# Side-chain changes in a nanobody directed at glycine cleavage protein H

The target is protein H of the glycine cleavage system from Lapidilactobacillus, a small carrier protein that shuttles reaction intermediates between enzymes. The site considered here is a surface of strands and adjoining loops that mixes charged, polar and nonpolar side chains.

Target sequence: MTEQTYFWQEKMANGQIKLGLNQSAREELGQVKYAELPQVDQKLAIGDTLLAVEAQKMVQDLPTPIAGRIVATHEALTTTPELLDTDDDQENWIAIVDQD

Starting nanobody: QVQLQESGGGLVQAGSSLRLACAATGSDVSYLVVGWYRQAPGKQRGMVAIIHSDGSTNYADSVKGRFTISRDNAKNTVYLQMNSLKPEDTATYYCHAVSRSGGGGRYGFSRYWGQGTQVTVSS

Predicted starting complex, target first:
């Protein structure tokens, strides 16, 4: 059963999954004021926090929809969190995950 | 280092009002996102109200129109005015503050919790 989802997913050529903030999440959150990213090499289970976000409408830990190891994060979000407000996947991506 | 002290809880009858206070030390409350959360026995802690550093607010649907969050910068204190209290509002109320980077790490929020204050609403 699919719960509320906050992230789009893109399967990359090497099989890793890129995750970013979807339009439904942007509408629910409002303008993002600050974001906290997972650490590279951190292993996440489904339900663990992928993105901690302070936004206009809420301050919330958003759970990962997939399990795996974080292989990369969009570090620019720590200084320019408004990239998450854009409708451009190249700007609003968050992390790349390697599934087991 | 931010510390939060809640006060103002108590035992009241349904329909009564209470005003909770969350006094902050270690940072200017105007730079924080401050919220009130509550937890009843056997339930998860849930958001009640938040006030952002810019003064904008948000409320849980269950308390809209009855509760008001506000901030007094001179006293470094955030308040929760709770009107028309119901037995369902019975819980421990916690103050929560979020600071963007406390200067020690590049990654994110510093989060602080108060010790909690009990609100009990009898029917």
């Amino acid at each position: 059963m699919t719960e509320q989802t906050y992230f789009w997913q893109e399967k990359m050529a090497n099989g890793q999954i890129k995750l970013g903030l979807n339009q439904s999440a942007r509408e629910e959150l409002g303008q993002v004021k600050y974001a906290e990213l997972p650490q590279v090499d951190q292993k996440l289970a489904i339900g663990d926090t992928l993105l901690a976000v302070e936004a206009q409408k809420m301050v919330q830990d958003l759970p990962t929809p997939i399990a795996g190891r974080i292989v990369a994060t969009h570090e620019a979000l720590t200084t320019t969190p408004e990239l998450l407000d854009t409708d451009d996947d190249q700007e609003n991506w968050i992390a790349i995950v390697d599934q087991d | 280092q931010v510390q939060l002290q809640e006060s103002g809880g108590g035992l009241v009858q349904a329909g009564s009002s209470l005003r909770l206070a969350c006094a902050a030390t270690g940072s200017d409350v105007s730079y924080l996102v401050v919220g009130w959360y509550r937890q009843a026995p056997g339930k998860q802690r849930g958001m009640v109200a938040i006030i952002h550093s810019d003064g904008s607010t948000n409320y849980a649907d269950s308390v809209k129109g009855r509760f008001t969050i506000s901030r007094d910068n001179a006293k470094n204190t955030v308040y929760l005015q709770m009107n028309s209290l119901k037995p369902e509002d019975t819980a421990t109320y916690y103050c929560h503050a979020v600071s963007r980077s406390g200067g020690g790490g590049r990654y994110g929020f510093s989060r602080y919790w108060g010790q909690g204050t009990q609100v009990t609403v009898s029917s």

Residues are numbered sequentially along each chain, not by an antibody convention, and CDR1 to CDR3 are the binder's variable loops. Every structure and every judgement of binding below comes from computation, not experiment. Each trial alters the best design so far, called the incumbent, and is compared with it.

## 1. Position 58 in CDR2

With asparagine 58 changed to tyrosine, the binder is predicted to hold the target far more firmly. The starting design has no reliable modelled placement, whereas this variant settles with Tyr58 against the target's Gln56 and Lys57. A broad ring plausibly suits the aliphatic stems of these long polar side chains. The variant becomes the incumbent.

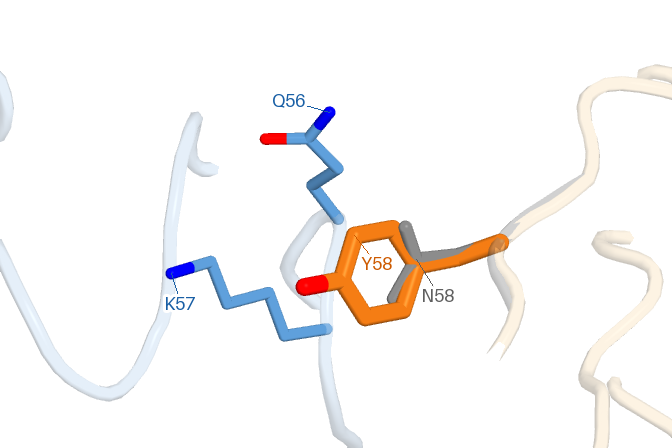
Asparagine 58 (gray, from the old binder laid onto the new pose) to tyrosine (orange), with the target's Gln56 and Lys57 (blue). Throughout, dashed lines are the polar contacts of just the one model drawn; the text follows the consensus of the predictions, so the two can differ.

## 2. Position 107 in CDR3

Changing tyrosine 107 to isoleucine brings a predicted gain in binding. The tyrosine lies on the target's Pro38 and Thr49; isoleucine keeps both and adds Glu36, Leu37 and Leu51, suggesting that a branched aliphatic group fits this largely nonpolar patch better. The binder's Arg106 also gains a hydrogen bond to the target's Lys43 backbone and a salt bridge with Asp48, although its Phe109 leaves Glu54. The change is retained.

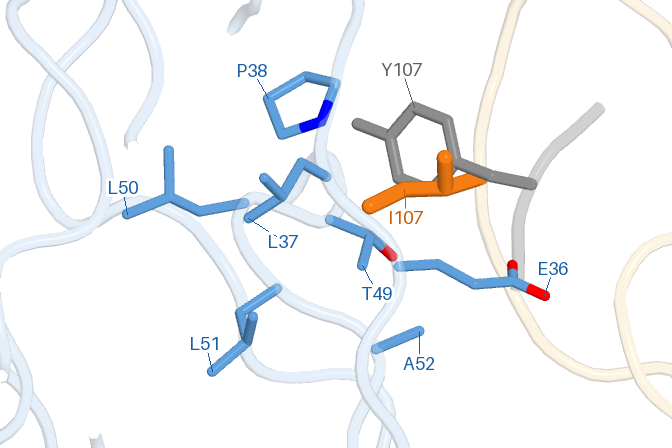
Tyrosine 107 to isoleucine, with the target's Glu36, Leu37, Pro38, Thr49 and Leu51.

## 3. Position 108 in CDR3

The glycine 108 to proline variant is expected to bind more weakly than the incumbent. Glycine grazes the target's Glu36, Ala52 and Asp61, while proline makes no lasting contact. Neighbouring residues find new packing, but the binder's Arg106 loses its links to Lys43 and Asp48. The loop may need a backbone shape that proline cannot adopt, and glycine stays.

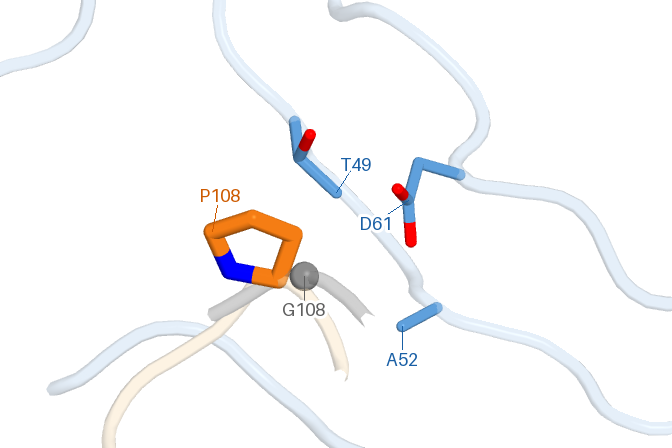
Glycine 108 to proline, near the target's Thr49, Ala52 and Asp61.

## 4. Position 105 in CDR3

For glycine 105 to serine, the computed verdict is neutral. Neither residue engages the target steadily. The binder's Gly108 gains a backbone hydrogen bond to the target's Glu36 while Arg106 loses its bond to Lys43, perhaps an even exchange. The incumbent stands.

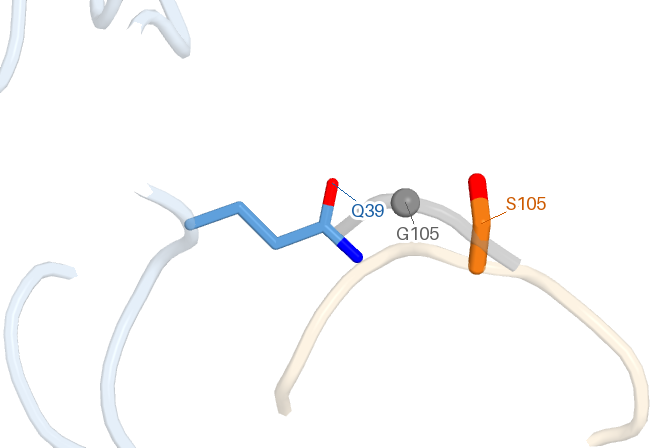
Glycine 105 to serine, near the target's Gln39.

## 5. Position 111 in CDR3

Arginine 111 to histidine likely leaves predicted binding unchanged. A hydrogen bond to the target's Val59 backbone gives way to one with Asp61, and the binder's Phe109 trades Gln60 for Glu36 and Glu54. Either polar side chain apparently finds a partner along this strand. Arginine is kept.

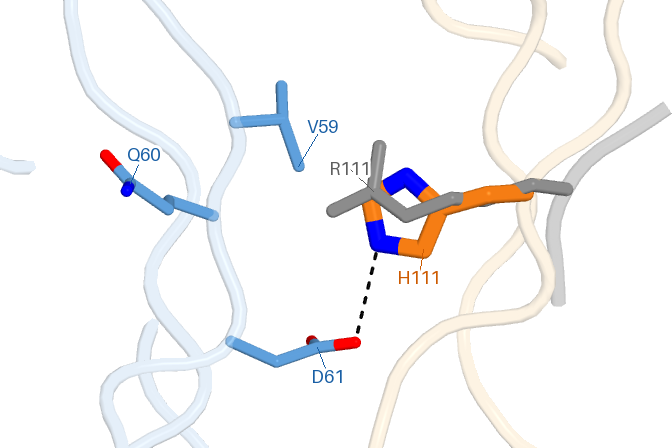
Arginine 111 to histidine, beside the target's Val59, Gln60 and Asp61.

## 6. Position 50 in CDR2

With isoleucine 50 changed to aspartate, the modelled grip on the target is far weaker. Isoleucine only brushes the target's Lys57 and Met58, and aspartate does little more, yet the whole pose shifts. The binder's His52 and Tyr58 both lose their packing on Gln56, and new polar links from Arg106 do not compensate. A charge is probably ill suited to this partly sheltered position, so isoleucine remains.

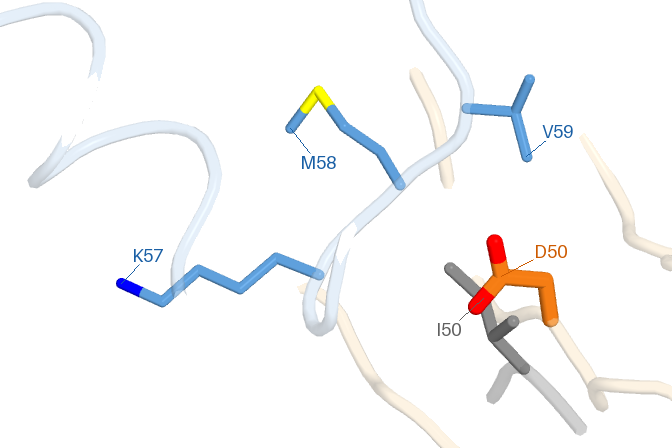
Isoleucine 50 to aspartate, with the target's Lys57, Met58 and Val59.

## 7. Position 100 in CDR3

The predicted consequence of changing arginine 100 to tyrosine is a loss of binding. Both side chains rest against the target's Tyr34, and tyrosine adds a hydrogen bond to Glu54. The contacts do not explain the decline, and the change is dropped.

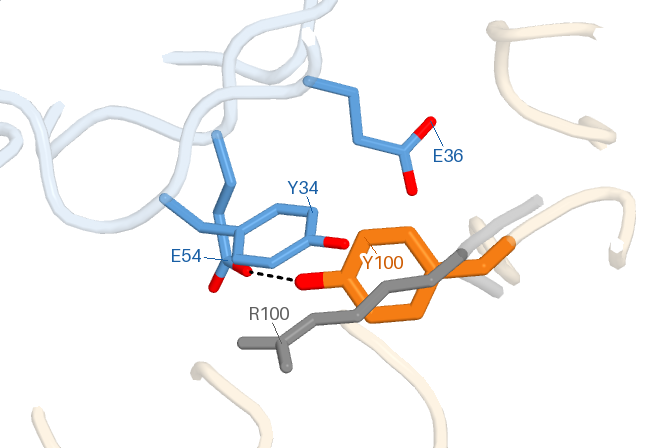
Arginine 100 to tyrosine, with the target's Tyr34, Glu36 and Glu54.

## 8. Position 105 in CDR3

The glycine 105 to phenylalanine variant binds on a par with the incumbent in the model. The formerly idle position gains a hydrogen bond to the target's Gln42 through its backbone, while the binder's Arg106 loses its bond to Lys43. The ring finds no packing partner, and as with serine the side chain seems to matter little. Glycine stays.

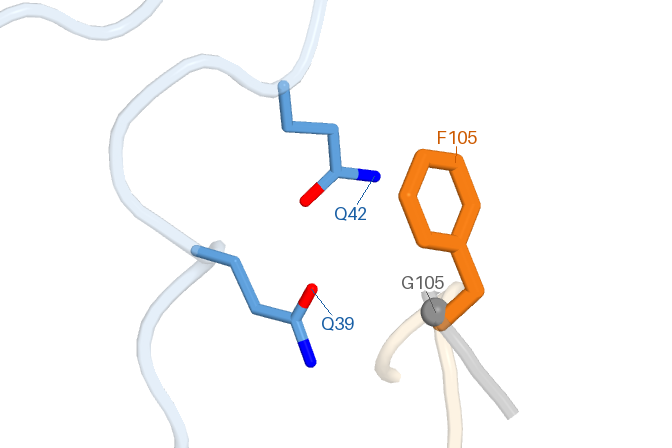
Glycine 105 to phenylalanine, near the target's Gln39 and Gln42.

## 9. Position 58 in CDR2

For tyrosine 58 to glycine, the computed verdict is a loss. Packing against the target's Gln56 and Lys57 dwindles to a faint touch on Gln56, and the return of the binder's Phe109 to Glu54 does not offset it. This supports the inference that the ring itself contributes. Tyrosine is retained.

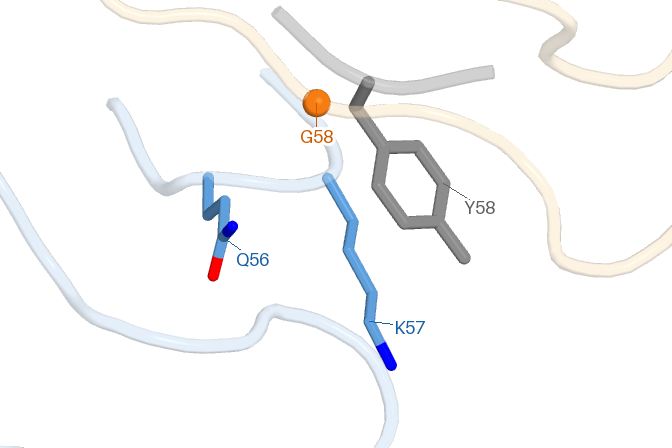
Tyrosine 58 to glycine, beside the target's Gln56 and Lys57.

## 10. Position 52 in CDR2

Histidine 52 to leucine likely means worse binding, according to the prediction. Histidine lies against the target's Lys33, Glu54 and Gln56, and hydrogen-bonds to Glu54 and the backbone of Ala55 and Gln56. Leucine keeps only the Lys33 packing, although the binder's Ser53 picks up a bond to Glu54. This polar turn appears to need a side chain that both packs and hydrogen-bonds, and histidine stays.

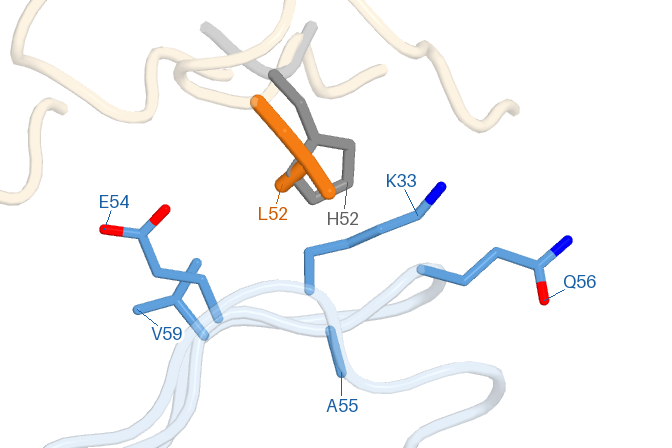
Histidine 52 to leucine, with the target's Lys33, Glu54, Ala55 and Gln56.

## 11. Positions 106 and 108 in CDR3

With arginine 106 changed to methionine and glycine 108 to phenylalanine, the binder is predicted to hold the target far less firmly. Uncharged methionine forfeits the links to the target's Asp48 and Lys43 and merely grazes Gln39 and Gln42. Phenylalanine makes no stable contact, losing even glycine's light ones. The binder's Arg111 gains a salt bridge with Asp61, to no avail. Neither change can be blamed alone, and both are discarded.

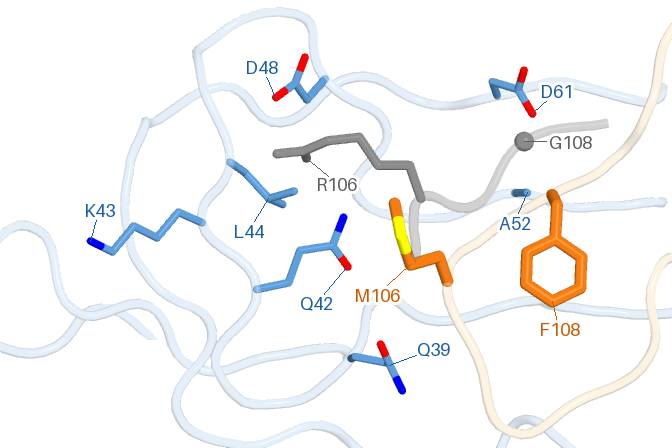
Arginine 106 to methionine and glycine 108 to phenylalanine, with the target's Gln39, Gln42, Lys43, Asp48, Ala52 and Asp61.

## 12. Position 58 in CDR2

Changing tyrosine 58 to proline brings a large predicted loss. Proline still meets the target's Gln56 but not Lys57, and the binder's His52 loses its own packing on Gln56. The Arg111 salt bridge with Asp61 reappears without rescuing the design. Beyond removing the aromatic ring, proline may distort the local backbone, which would explain a heavier penalty than with glycine. The incumbent stands.

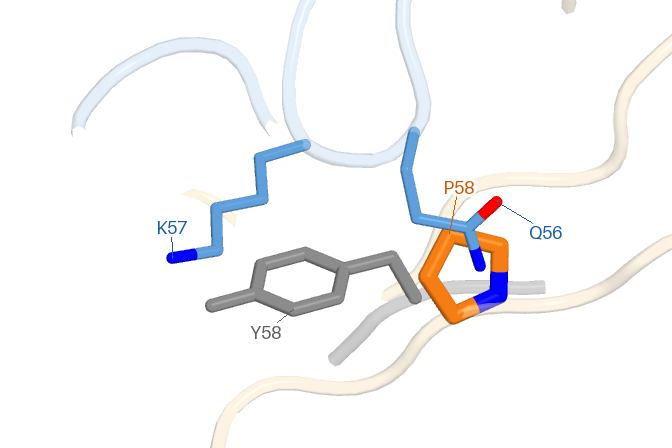
Tyrosine 58 to proline, beside the target's Gln56 and Lys57.

## 13. Position 56 in CDR2 and position 107 in CDR3

The variant combining serine 56 to glutamate with isoleucine 107 to serine is expected to bind more weakly than the incumbent. Glutamate turns a hydrogen bond with the target's Lys33 into a salt bridge. Serine 107, however, gives up the nonpolar patch and only skims Glu36, while the binder's Arg106 loses Lys43 and Asp48. The vacated patch is the likelier cause, though neither change is tested alone. Both are dropped.

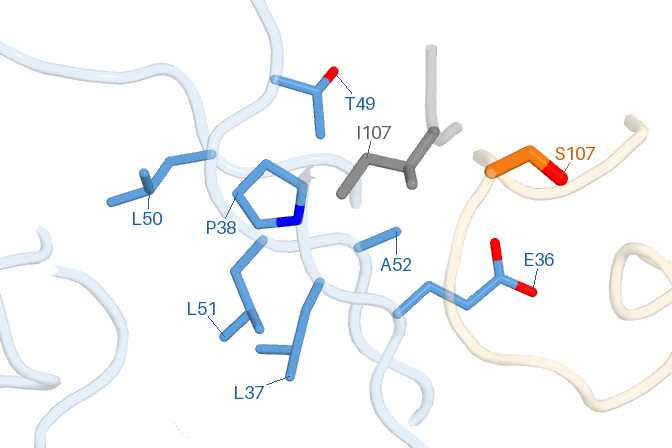
Isoleucine 107 to serine, with the target's Glu36, Leu37, Pro38, Thr49 and Leu51.

## 14. Position 53 in CDR2

For serine 53 to arginine, the computed verdict is a gain. Serine scarcely reaches the target's Glu54, whereas arginine lies along it and forms a salt bridge. The binder's Phe109 also packs against Glu54, although His52 loses its hydrogen bond there. Length and positive charge plausibly suit this acidic residue, and the variant becomes the incumbent.

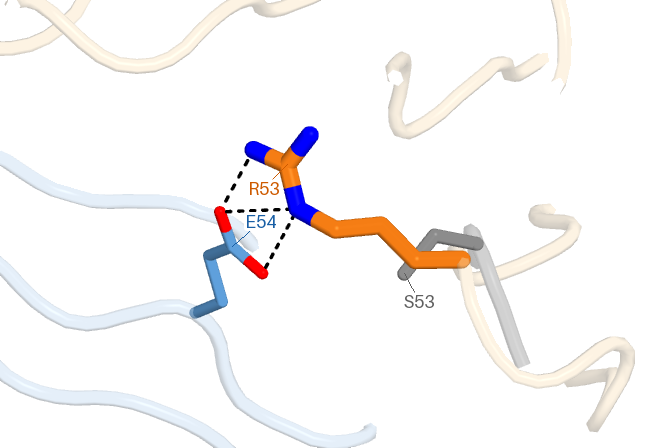
Serine 53 to arginine, with the target's Glu54.

## 15. Positions 103 and 109 in CDR3

Glycine 103 to asparagine together with phenylalanine 109 to leucine likely worsens predicted binding. Position 103 has no steady contact in either form. Phe109 covers the target's Tyr34, Ala52, Val53, Glu54, Val59 and Gln60, while leucine keeps only Ala52 and the backbone hydrogen bond to Asp61. The binder's Arg53 also loses its packing on Glu54. Uncovering this surface may be the cost, but the changes are not separated, and neither is kept.

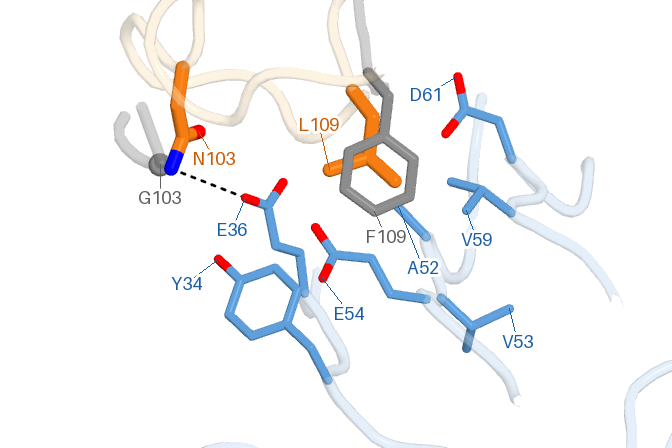
Glycine 103 to asparagine and phenylalanine 109 to leucine, with the target's Tyr34, Ala52, Val53, Glu54, Val59 and Asp61.

## 16. Positions 100 and 109 in CDR3

With arginine 100 changed to phenylalanine and phenylalanine 109 to leucine, the binder is predicted to hold the target more firmly. Arg100 packs against the target's Tyr34 and, in this incumbent, forms a salt bridge with Glu54. Phe100 gives up that bridge but spreads over Tyr34, Glu36, Ala52, Val53, Glu54 and Val59, much of the surface Phe109 covered. Leu109 loses its backbone hydrogen bond and lies along Val59, Gln60 and Asp61. The binder's His52 regains its hydrogen bond to Glu54, and Arg53 exchanges packing there for a backbone hydrogen bond.

Tyrosine 100 fared worse alongside Phe109, and leucine 109 fared worse in a variant with no ring at 100. This suggests that the surface accommodates a single ring from either position, although neither change is isolated. Both are carried forward.

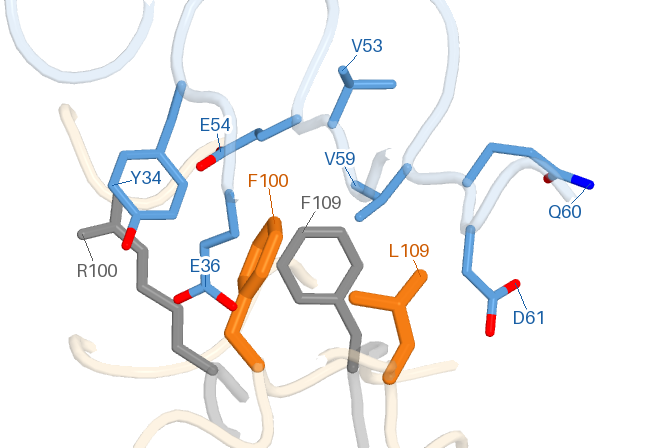
Arginine 100 to phenylalanine and phenylalanine 109 to leucine, with the target's Tyr34, Glu36, Val53, Glu54, Val59, Gln60 and Asp61.

## 17. Position 53 in CDR2

The predicted consequence of changing arginine 53 to asparagine is a loss. The salt bridge and backbone hydrogen bond to the target's Glu54 both disappear, leaving a marginal contact. Like serine, asparagine is presumably too short and lacks the complementary charge. Arginine stays.

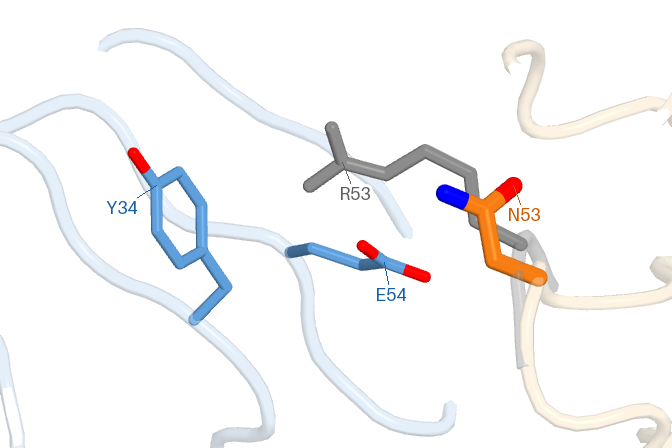
Arginine 53 to asparagine, near the target's Tyr34 and Glu54.

## The final design and what the target favors

The best design is that of trial 16, which differs from the start by Arg53, Tyr58, Phe100, Ile107 and Leu109. It is predicted to bind far better than the starting nanobody, with a confidently modelled interface.

Final sequence: QVQLQESGGGLVQAGSSLRLACAATGSDVSYLVVGWYRQAPGKQRGMVAIIHRDGSTYYADSVKGRFTISRDNAKNTVYLQMNSLKPEDTATYYCHAVSFSGGGGRIGLSRYWGQGTQVTVSS

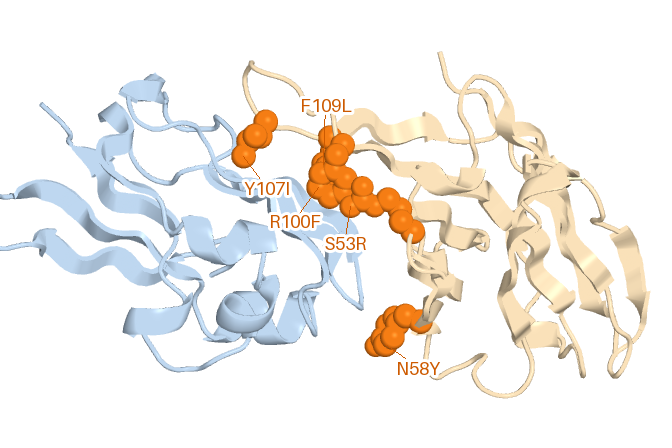
The final complex, with the target in pale blue, the binder in pale orange and the side chains that differ from the start as orange spheres.

In CDR2, the predictions favor an aromatic ring at 58 against the target's Gln56 and Lys57, a hydrogen-bonding histidine at 52 along Glu54 to Gln56, and a long cation at 53 for Glu54. The binder's Asp54 and Ser56 supply polar partners for the target's Lys33.

In CDR3, they favor a branched nonpolar residue at 107 on the target's Leu37, Pro38 and Leu51, and a phenylalanine over Tyr34, Ala52 and Val53, best supplied from 100 with leucine at 109. The binder's Val33, in CDR1, and Val98 add packing against the target's Val59. Arginine at 106 complements the target's Asp48, though its role is never isolated, while 105 and 111 tolerate the alternatives tried.

The predictions disfavor aspartate at 50, leucine at 52, short neutral residues at 53, glycine or proline at 58, and tyrosine at 100 alongside Phe109. Glycine is best left at 108, and an added hydrogen bond or salt bridge should not be expected to repay lost packing.